# Reading side-chain swaps in a minibinder against a HutD family protein

Target, an alphaproteobacterial HutD family protein (possibly one domain of it): MMTTLHLPAQGYTTLPWKNGSGSTDEIWLWPPDATREAFSIRISRAPITTRGVFSSFPGADRAITLIEGQGLALEFDEIRQELAPLAPFLFDTGRAPIGDPLAGPVRVFNVMAKRAEWRLTGAALAAPGTAFAADLSVIFALEPQGITTATGRFDLAAQDTLVTPEAGQVEGRALIVSLARAV

Starting minibinder, 67 residues: MEIFIVEIDDDYFLLVIASEDYIIIYVIDKNGEVLQRFSQPSKSGDKEELEKMIKFVIEYVRNFLER

This is the structural model for those sequences.
């Protein structure tokens, strides 16, 4: 049974890429024995500094949000989607799009889920006071704030993550990514 | 330049703008709100590429907006 987890940004695990040319902050892997390559849910934060191809994660969907920087284009073959700051975009991350920072380095927040086990049902920038309820909610704090659930109140610093099966409410601006168990 | 609508269902439609140099597809909901914008360079007269892009965007809508 999953419980509510407060994942402080100071505690994120920074892991180098296989090619050694960059790193990713790994926030959470599910189930507990998951790896970066074999997971049910993977939450991460990563810089993108140069144009390059994303890794492919067959059978997974991703919610990607630009949390720092001016813009990022995702190219699916020749098809281009430009991400605006704080506007989540969902896609089949079995495709390996090219990421192209438009005006200098960016940082992205990623939630990936294997479609066989979880569906990404929504991703949004939430205003202060927004309520949330899903089989699992991933909340990324954009500013220091409290988040209240049935079991308590959690004090998050900016860029902390809360993962919770409980309904609740954010006090400040946050990214909320909602997941449902696949049936 | 061609500009046309592709209706997906009662809730969503696409506005397709196809020119010699580019294709742009907007995903628009029933309230007239633009939800997504996709673009691609165009090869003049390549209808196969336009159809592939439309199919990609329709699949996006079905997988991520209608669910």
């Amino acid at each position: 049974m999953m419980t509510t987890l407060h994942l402080p940004a100071q505690g994120y695990t920074t892991l180098p890429w296989k090619n050694g040319s960059g790193s990713t902050d790994e926030i959470w892997l599910w189930p507990p024995d998951a790896t970066r390559e074999a997971f049910s849910i993977r939450i991460s934060r990563a810089p993108i500094t140069t144009r390059g191809v994303f890794s492919s994660f067959p059978g997974a969907d991703r919610a990607i949000t630009l949390i720092e920087g001016q813009g990022l284009a995702l190219e699916f073959d020749e098809i281009r989607q430009e991400l605006a700051p704080l506007a989540p975009f969902l896609f089949d991350t079995g495709r390996a799009p090219i990421g192209d920072p438009l005006a200098g380095p960016v940082r992205v927040f990623n939630v990936m889920a294997k479609r066989a086990e979880w569906r990404l049902t929504g991703a949004a920038l939430a205003a202060p006071g927004t309520a949330f309820a899903a089989d699992l909610s991933v909340i990324f704090a954009l500013e220091p704030q409290g988040i209240t659930t049935a079991t308590g109140r959690f004090d998050l610093a900016a860029q902390d993550t809360l993962v919770t099966p409980e309904a609740g409410q954010v006090e400040g601006r946050a990214l909320i990514v909602s997941l449902a168990r696949a049936v | 330049m061609e500009i046309f609508i592709v209706e997906i269902d009662d809730d969503y439609f696409l506005l397709v703008i196809a020119s010699e140099d580019y294709i742009i597809i907007y995903v628009i909901d029933k309230n007239g709100e633009v939800l997504q914008r996709f673009s691609q360079p165009s090869k003049s007269g390549d209808k196969e590429e336009l159809e592939k892009m439309i199919k990609f965007v329709i699949e996006y809508v079905r997988n991520f907006l209608e669910r």

The site centres on target strand residues I79, R80, Q81 and F89 to D92, with the acidic loop residue E78 alongside. The binder's fourth strand pairs backbone to backbone with target R80 through S39, while Q36, F38 and Q40 supply side-chain contacts. The binder's helix lays M53, F56, Y60 and F64 across a largely hydrophobic surface that includes target F76, I79, F89 and F91.

Every structure and binding change here is a computed prediction, with no measurement to confirm it. "The template" means the best design so far, and residues belong to the binder unless marked as the target's.

## Mutant 1: S39->T, Q40->L, S44->L, Y60->W

Four swaps are made to the starting binder, and the predicted outcome for binding is an improvement. W60 rests on target F89 as the tyrosine did, and adds a hydrogen bond to the backbone of target L90. L40 still meets target E78 and I79, T39 keeps the strand pairing, and position 44 stays off the interface. The indole's hydrogen bond or the greasier leucine may help, but neither is tested alone. All four swaps enter the template.

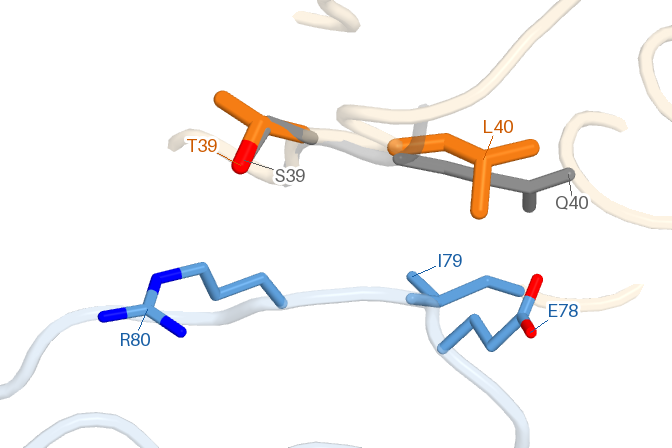
Q40->L and S39->T beside target E78, I79 and R80, with old side chains gray, new ones orange and target residues blue. These views use one predicted model apiece and draw its polar contacts as dashes; some don't hold up in repeat predictions, and the text doesn't count them.

## Mutant 2: Q36->I, W60->M

The predicted affinity of this mutant, set against the template, comes out far behind. In the template, Q36 hydrogen-bonds to target Q81 and W60 to the backbone of target L90, and both touch target F89. Neither new side chain can donate a hydrogen bond, which may matter, but the mutant has no reliable bound structure to inspect. The template stands.

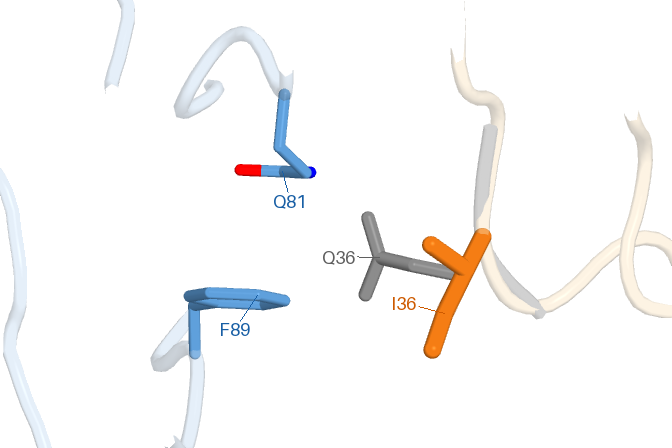
Q36->I near target Q81 and F89, with the mutant overlaid on the template's pose.

## Mutant 3: L40->S, W60->Y

In the prediction, this pair appears to be about neutral. Y60 stays on target F89 but gives up the bond to target L90. S40 trades packing against target E78 and I79 for a hydrogen bond to that glutamate's backbone. Either the gain offsets the losses, or neither leucine nor tryptophan is essential. The template keeps L40 and W60.

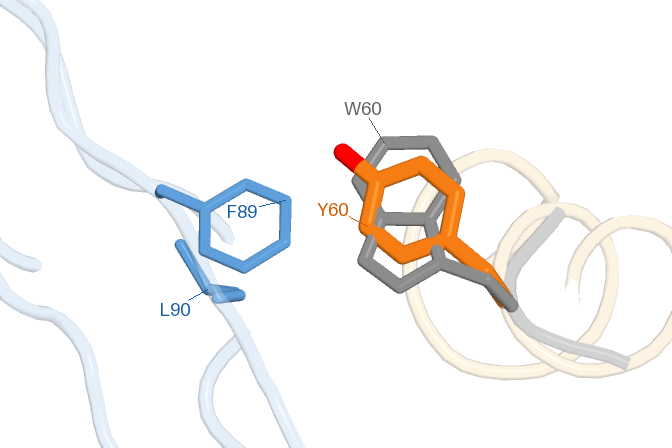
W60->Y beside target F89 and L90.

## Mutant 4: Q36->K, L40->F, F64->W

Put simply, these swaps are predicted to make the binder stick far less tightly, and they are dropped. No dependable pose emerges. The template's F64 fits against target D61, L90 and F91, where tryptophan may be too bulky. Changing the partner of target Q81 at position 36, or enlarging position 40, could equally be responsible.

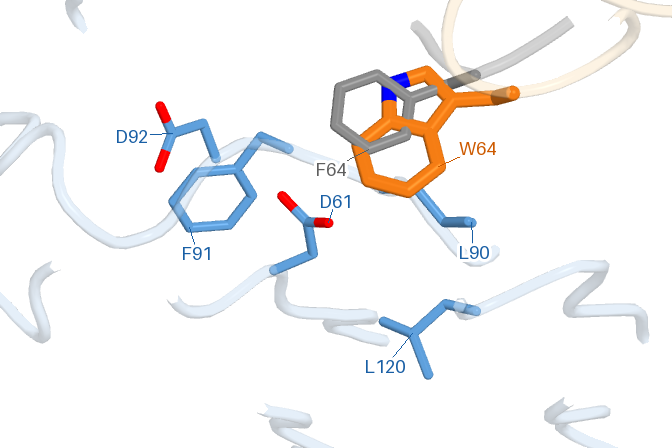
F64->W among target D61, L90, F91 and D92.

## Mutant 5: S42->A, E49->K

The modelled complex suggests that this pair tightens binding relative to the template. E49 held a negative charge close to target E78, and K49 turns that likely repulsion into a salt bridge. Position 42 makes no lasting contact before or after, so the charge reversal is the more plausible explanation, though it is not isolated. Both swaps carry forward.

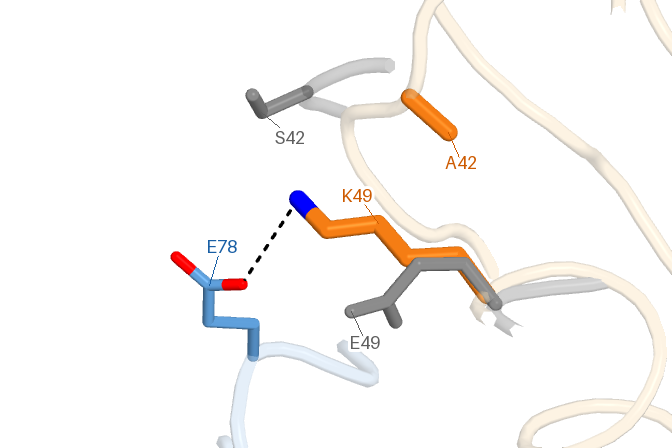
E49->K and S42->A, shown with target E78.

## Mutant 6: Q36->K, M53->I, W60->Y

Three swaps go in, and the computed outcome is a steep decline in binding. The mutant cannot be placed on the target with confidence. The old residues touched target Q81 and F89 (Q36), I79 (M53), and F89 and L90 (W60). Tyrosine at 60 is tolerated in mutant 3, whereas Q36->K also appears in mutant 4, which makes the lysine a suspect. The template is unchanged.

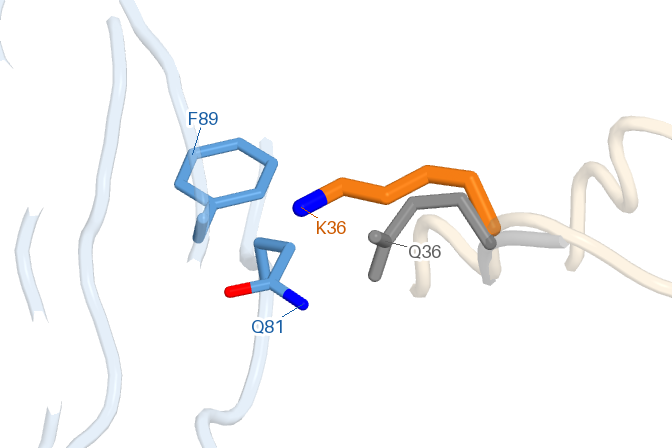
Q36->K near target Q81 and F89, with the mutant overlaid on the template's pose.

## Mutant 7: T39->S, F56->S

Against the template, this mutant's predicted affinity comes out far behind. F56 spanned target F76, I79 and R95. The small, polar S56 reaches only target E78 and I79, hydrogen-bonding to the glutamate, and K49 loses its salt bridge. S39 preserves the strand pairing, so losing the aromatic ring looks like the likelier cause. Neither swap is kept.

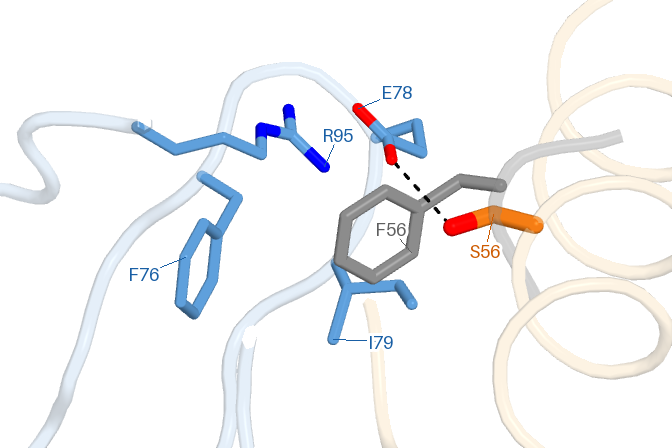
F56->S with target F76, E78, I79 and R95.

## Mutant 8: V34->I, M53->I

As modelled, these swaps appear to boost binding, and both join the template. The local contacts do not explain it: position 34 is off the interface, and I53 only grazes target I79, where methionine packed. Elsewhere, T39 gains a backbone hydrogen bond with target E82 and P41 settles on target R80. Meanwhile Q36 loses its bond to target Q81 and its packing on target F89, and F38 leaves target I79. The strand seems to have reseated.

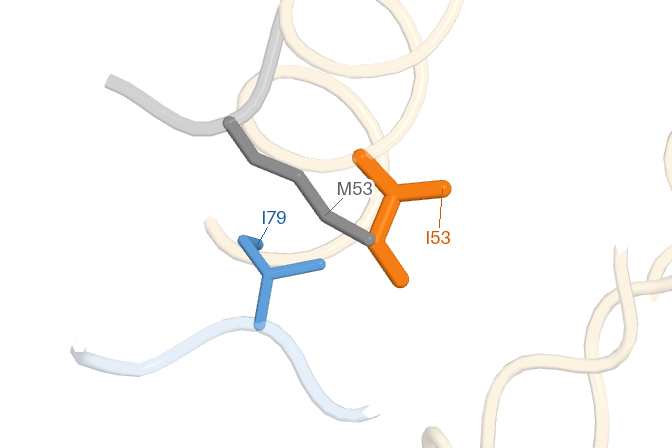
M53->I next to target I79.

## Mutant 9: Q36->W, L40->D

In short, this pair is expected to make the binder stick less tightly. W36 lies against target P88, F89 and L90, and D40 touches target I79 and hydrogen-bonds to the backbone of target R80. Both old residues made only glancing contact. However, F38 loses target Q81 and T39 loses target E82, so the local gains may come at the expense of the rest of the strand. The template stays.

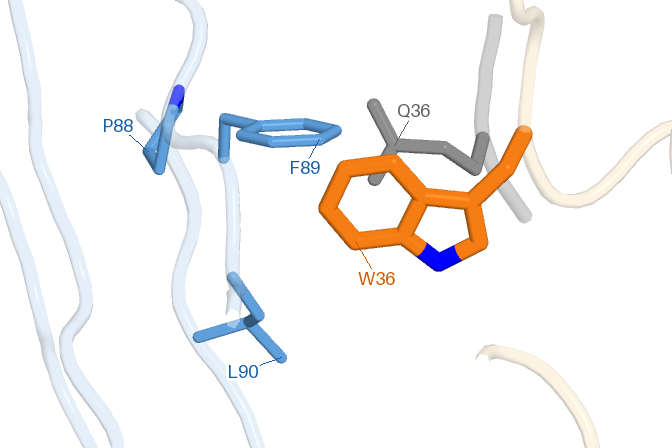
Q36->W against target P88, F89 and L90.

## Mutant 10: F64->I, R67->W

The modelled complex suggests that these swaps loosen binding greatly. I64 keeps target D61 and F91 but no longer reaches target L90. W67 lies on target R115 and R119, without the arginine's salt bridge to target D61. W60 also comes off target F89, although Q36 gains contacts nearby. A poorer fit at the helix end is a reasonable guess, and both swaps are discarded.

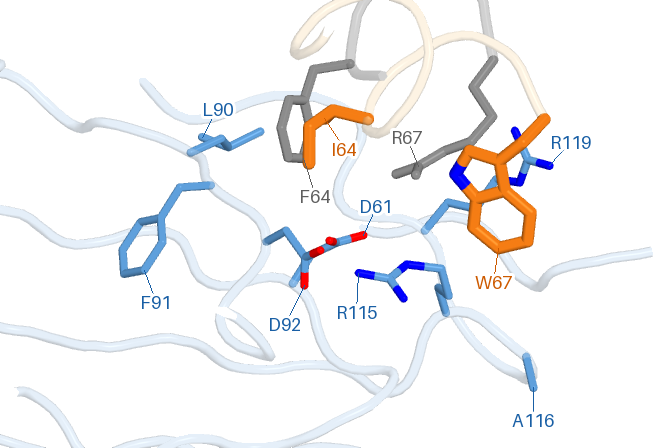
F64->I and R67->W with target D61, L90, F91, R115 and R119.

## Mutant 11: P41->V, K52->Y, R67->G

The binder takes three swaps, and the predicted result is a large decline in binding. V41 gains a backbone hydrogen bond with target R80, and Y52 leans on target I79. Two salt bridges disappear, K52 to target E78 and R67 to target D61, and W60 again loses target F89. The lost charge pairs may outweigh the new contacts. The template holds.

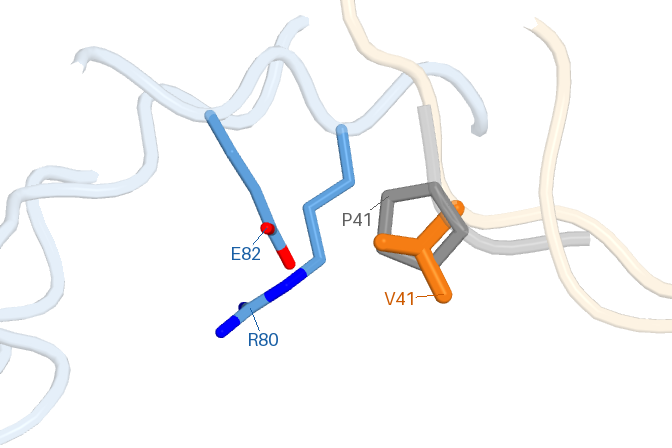
P41->V beside target R80 and E82.

## Mutant 12: Y22->F, R67->P

The computed affinity of this mutant falls far behind the template's, and neither swap is kept. There is no trustworthy pose to read. Phenylalanine lacks the hydroxyl that presumably made Y22's hydrogen bond to target E82, and proline cannot replace R67's salt bridge to target D61. Either loss could matter.

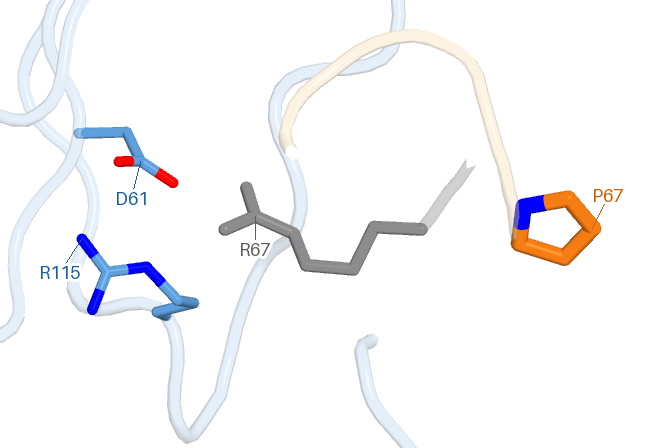
R67->P near target D61 and R115.

## Mutant 13: E2->K, R37->K, P41->K

By prediction, these three lysines appear to boost binding, and all enter the template. Their own contacts do not say why: K2 and K41 have no stable partner, and K37 only brushes target R80 and Q81. Contacts from positions 39 and 41 to target E82 go, while Q36 regains target Q81 and F89, and F38 regains target I79. Removing proline may let the strand settle back, or extra positive charge may suit this acidic site.

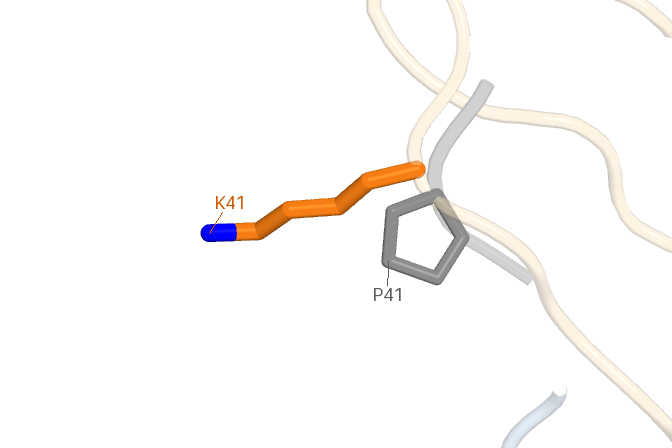
P41->K, with the old binder overlaid on the new pose and no target residue close enough to draw.

## Mutant 14: F38->V, L40->P

Put simply, this pair is predicted to make the binder hold on far less tightly. No convincing complex forms in the model. F38 covered target I79, Q81 and F89, and L40 met target E78 and I79. Valine has much less reach, and proline may distort the pairing strand. Both swaps are dropped.

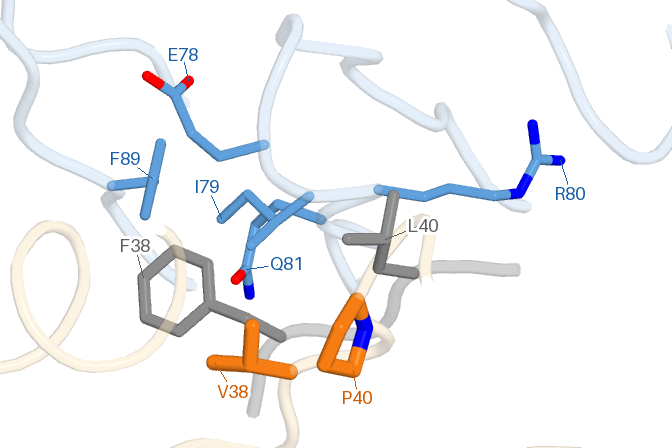
F38->V and L40->P with target E78, I79, R80, Q81 and F89.

## Mutant 15: A18->Q, K37->R, E66->D

The modelled complex suggests that these swaps leave binding about where it was. Positions 18 and 66 have no persistent contact in either form, and position 37 only skims target R80 and its neighbours. Little change is what you would expect at such peripheral positions. The template is retained.

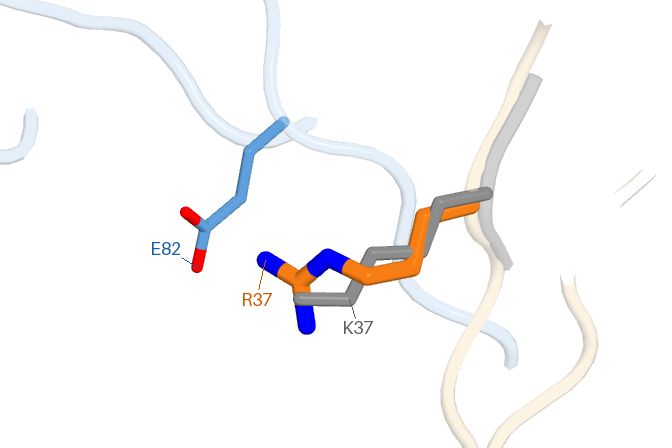
K37->R near target E82.

## The resulting design

The best design is mutant 13, which has a confidently modelled interface and is predicted to bind far better than the start. It carries E2->K, V34->I, R37->K, S39->T, Q40->L, P41->K, S42->A, S44->L, E49->K, M53->I and Y60->W.

Its sequence: MKIFIVEIDDDYFLLVIASEDYIIIYVIDKNGEILQKFTLKAKLGDKEKLEKIIKFVIEWVRNFLER

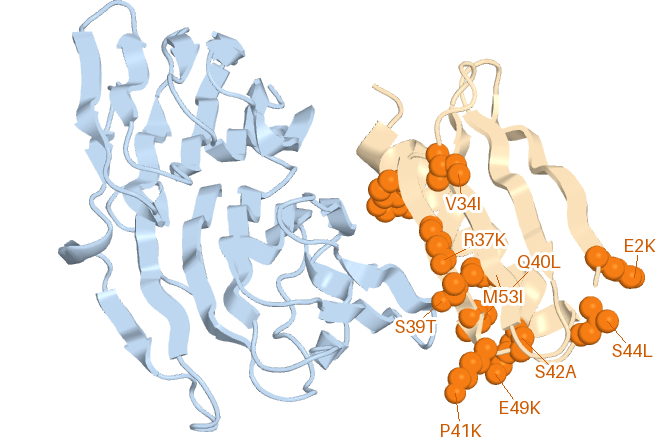
The whole final complex, with the target pale blue, the binder pale orange and side chains that differ from the start as orange spheres.

## What this target wants

The predictions favor a strand paired with target R80 through position 39, where serine and threonine both make the backbone bond. Around it they favor glutamine at 36 facing target Q81, phenylalanine at 38 over target I79 and F89, and leucine, or perhaps serine, at 40.

On the helix, they favor aromatic rings on the hydrophobic surface: F56 at target F76 and I79, tryptophan or perhaps tyrosine at 60 on target F89, and F64 at target L90 and F91. Complementary charges border that patch, with K49 pairing with target E78, K52 with target D77, and E59 with target R95.

Every mutant combines swaps, so the cautions are inferences. The predictions lean against an acid at 49, smaller side chains at 38, 56 or 64, tryptophan at 64, and proline at 40. Every mutant that replaces Q36 or R67 is also predicted to bind worse, so both are best left alone, even though R67 is not among the final interface contacts.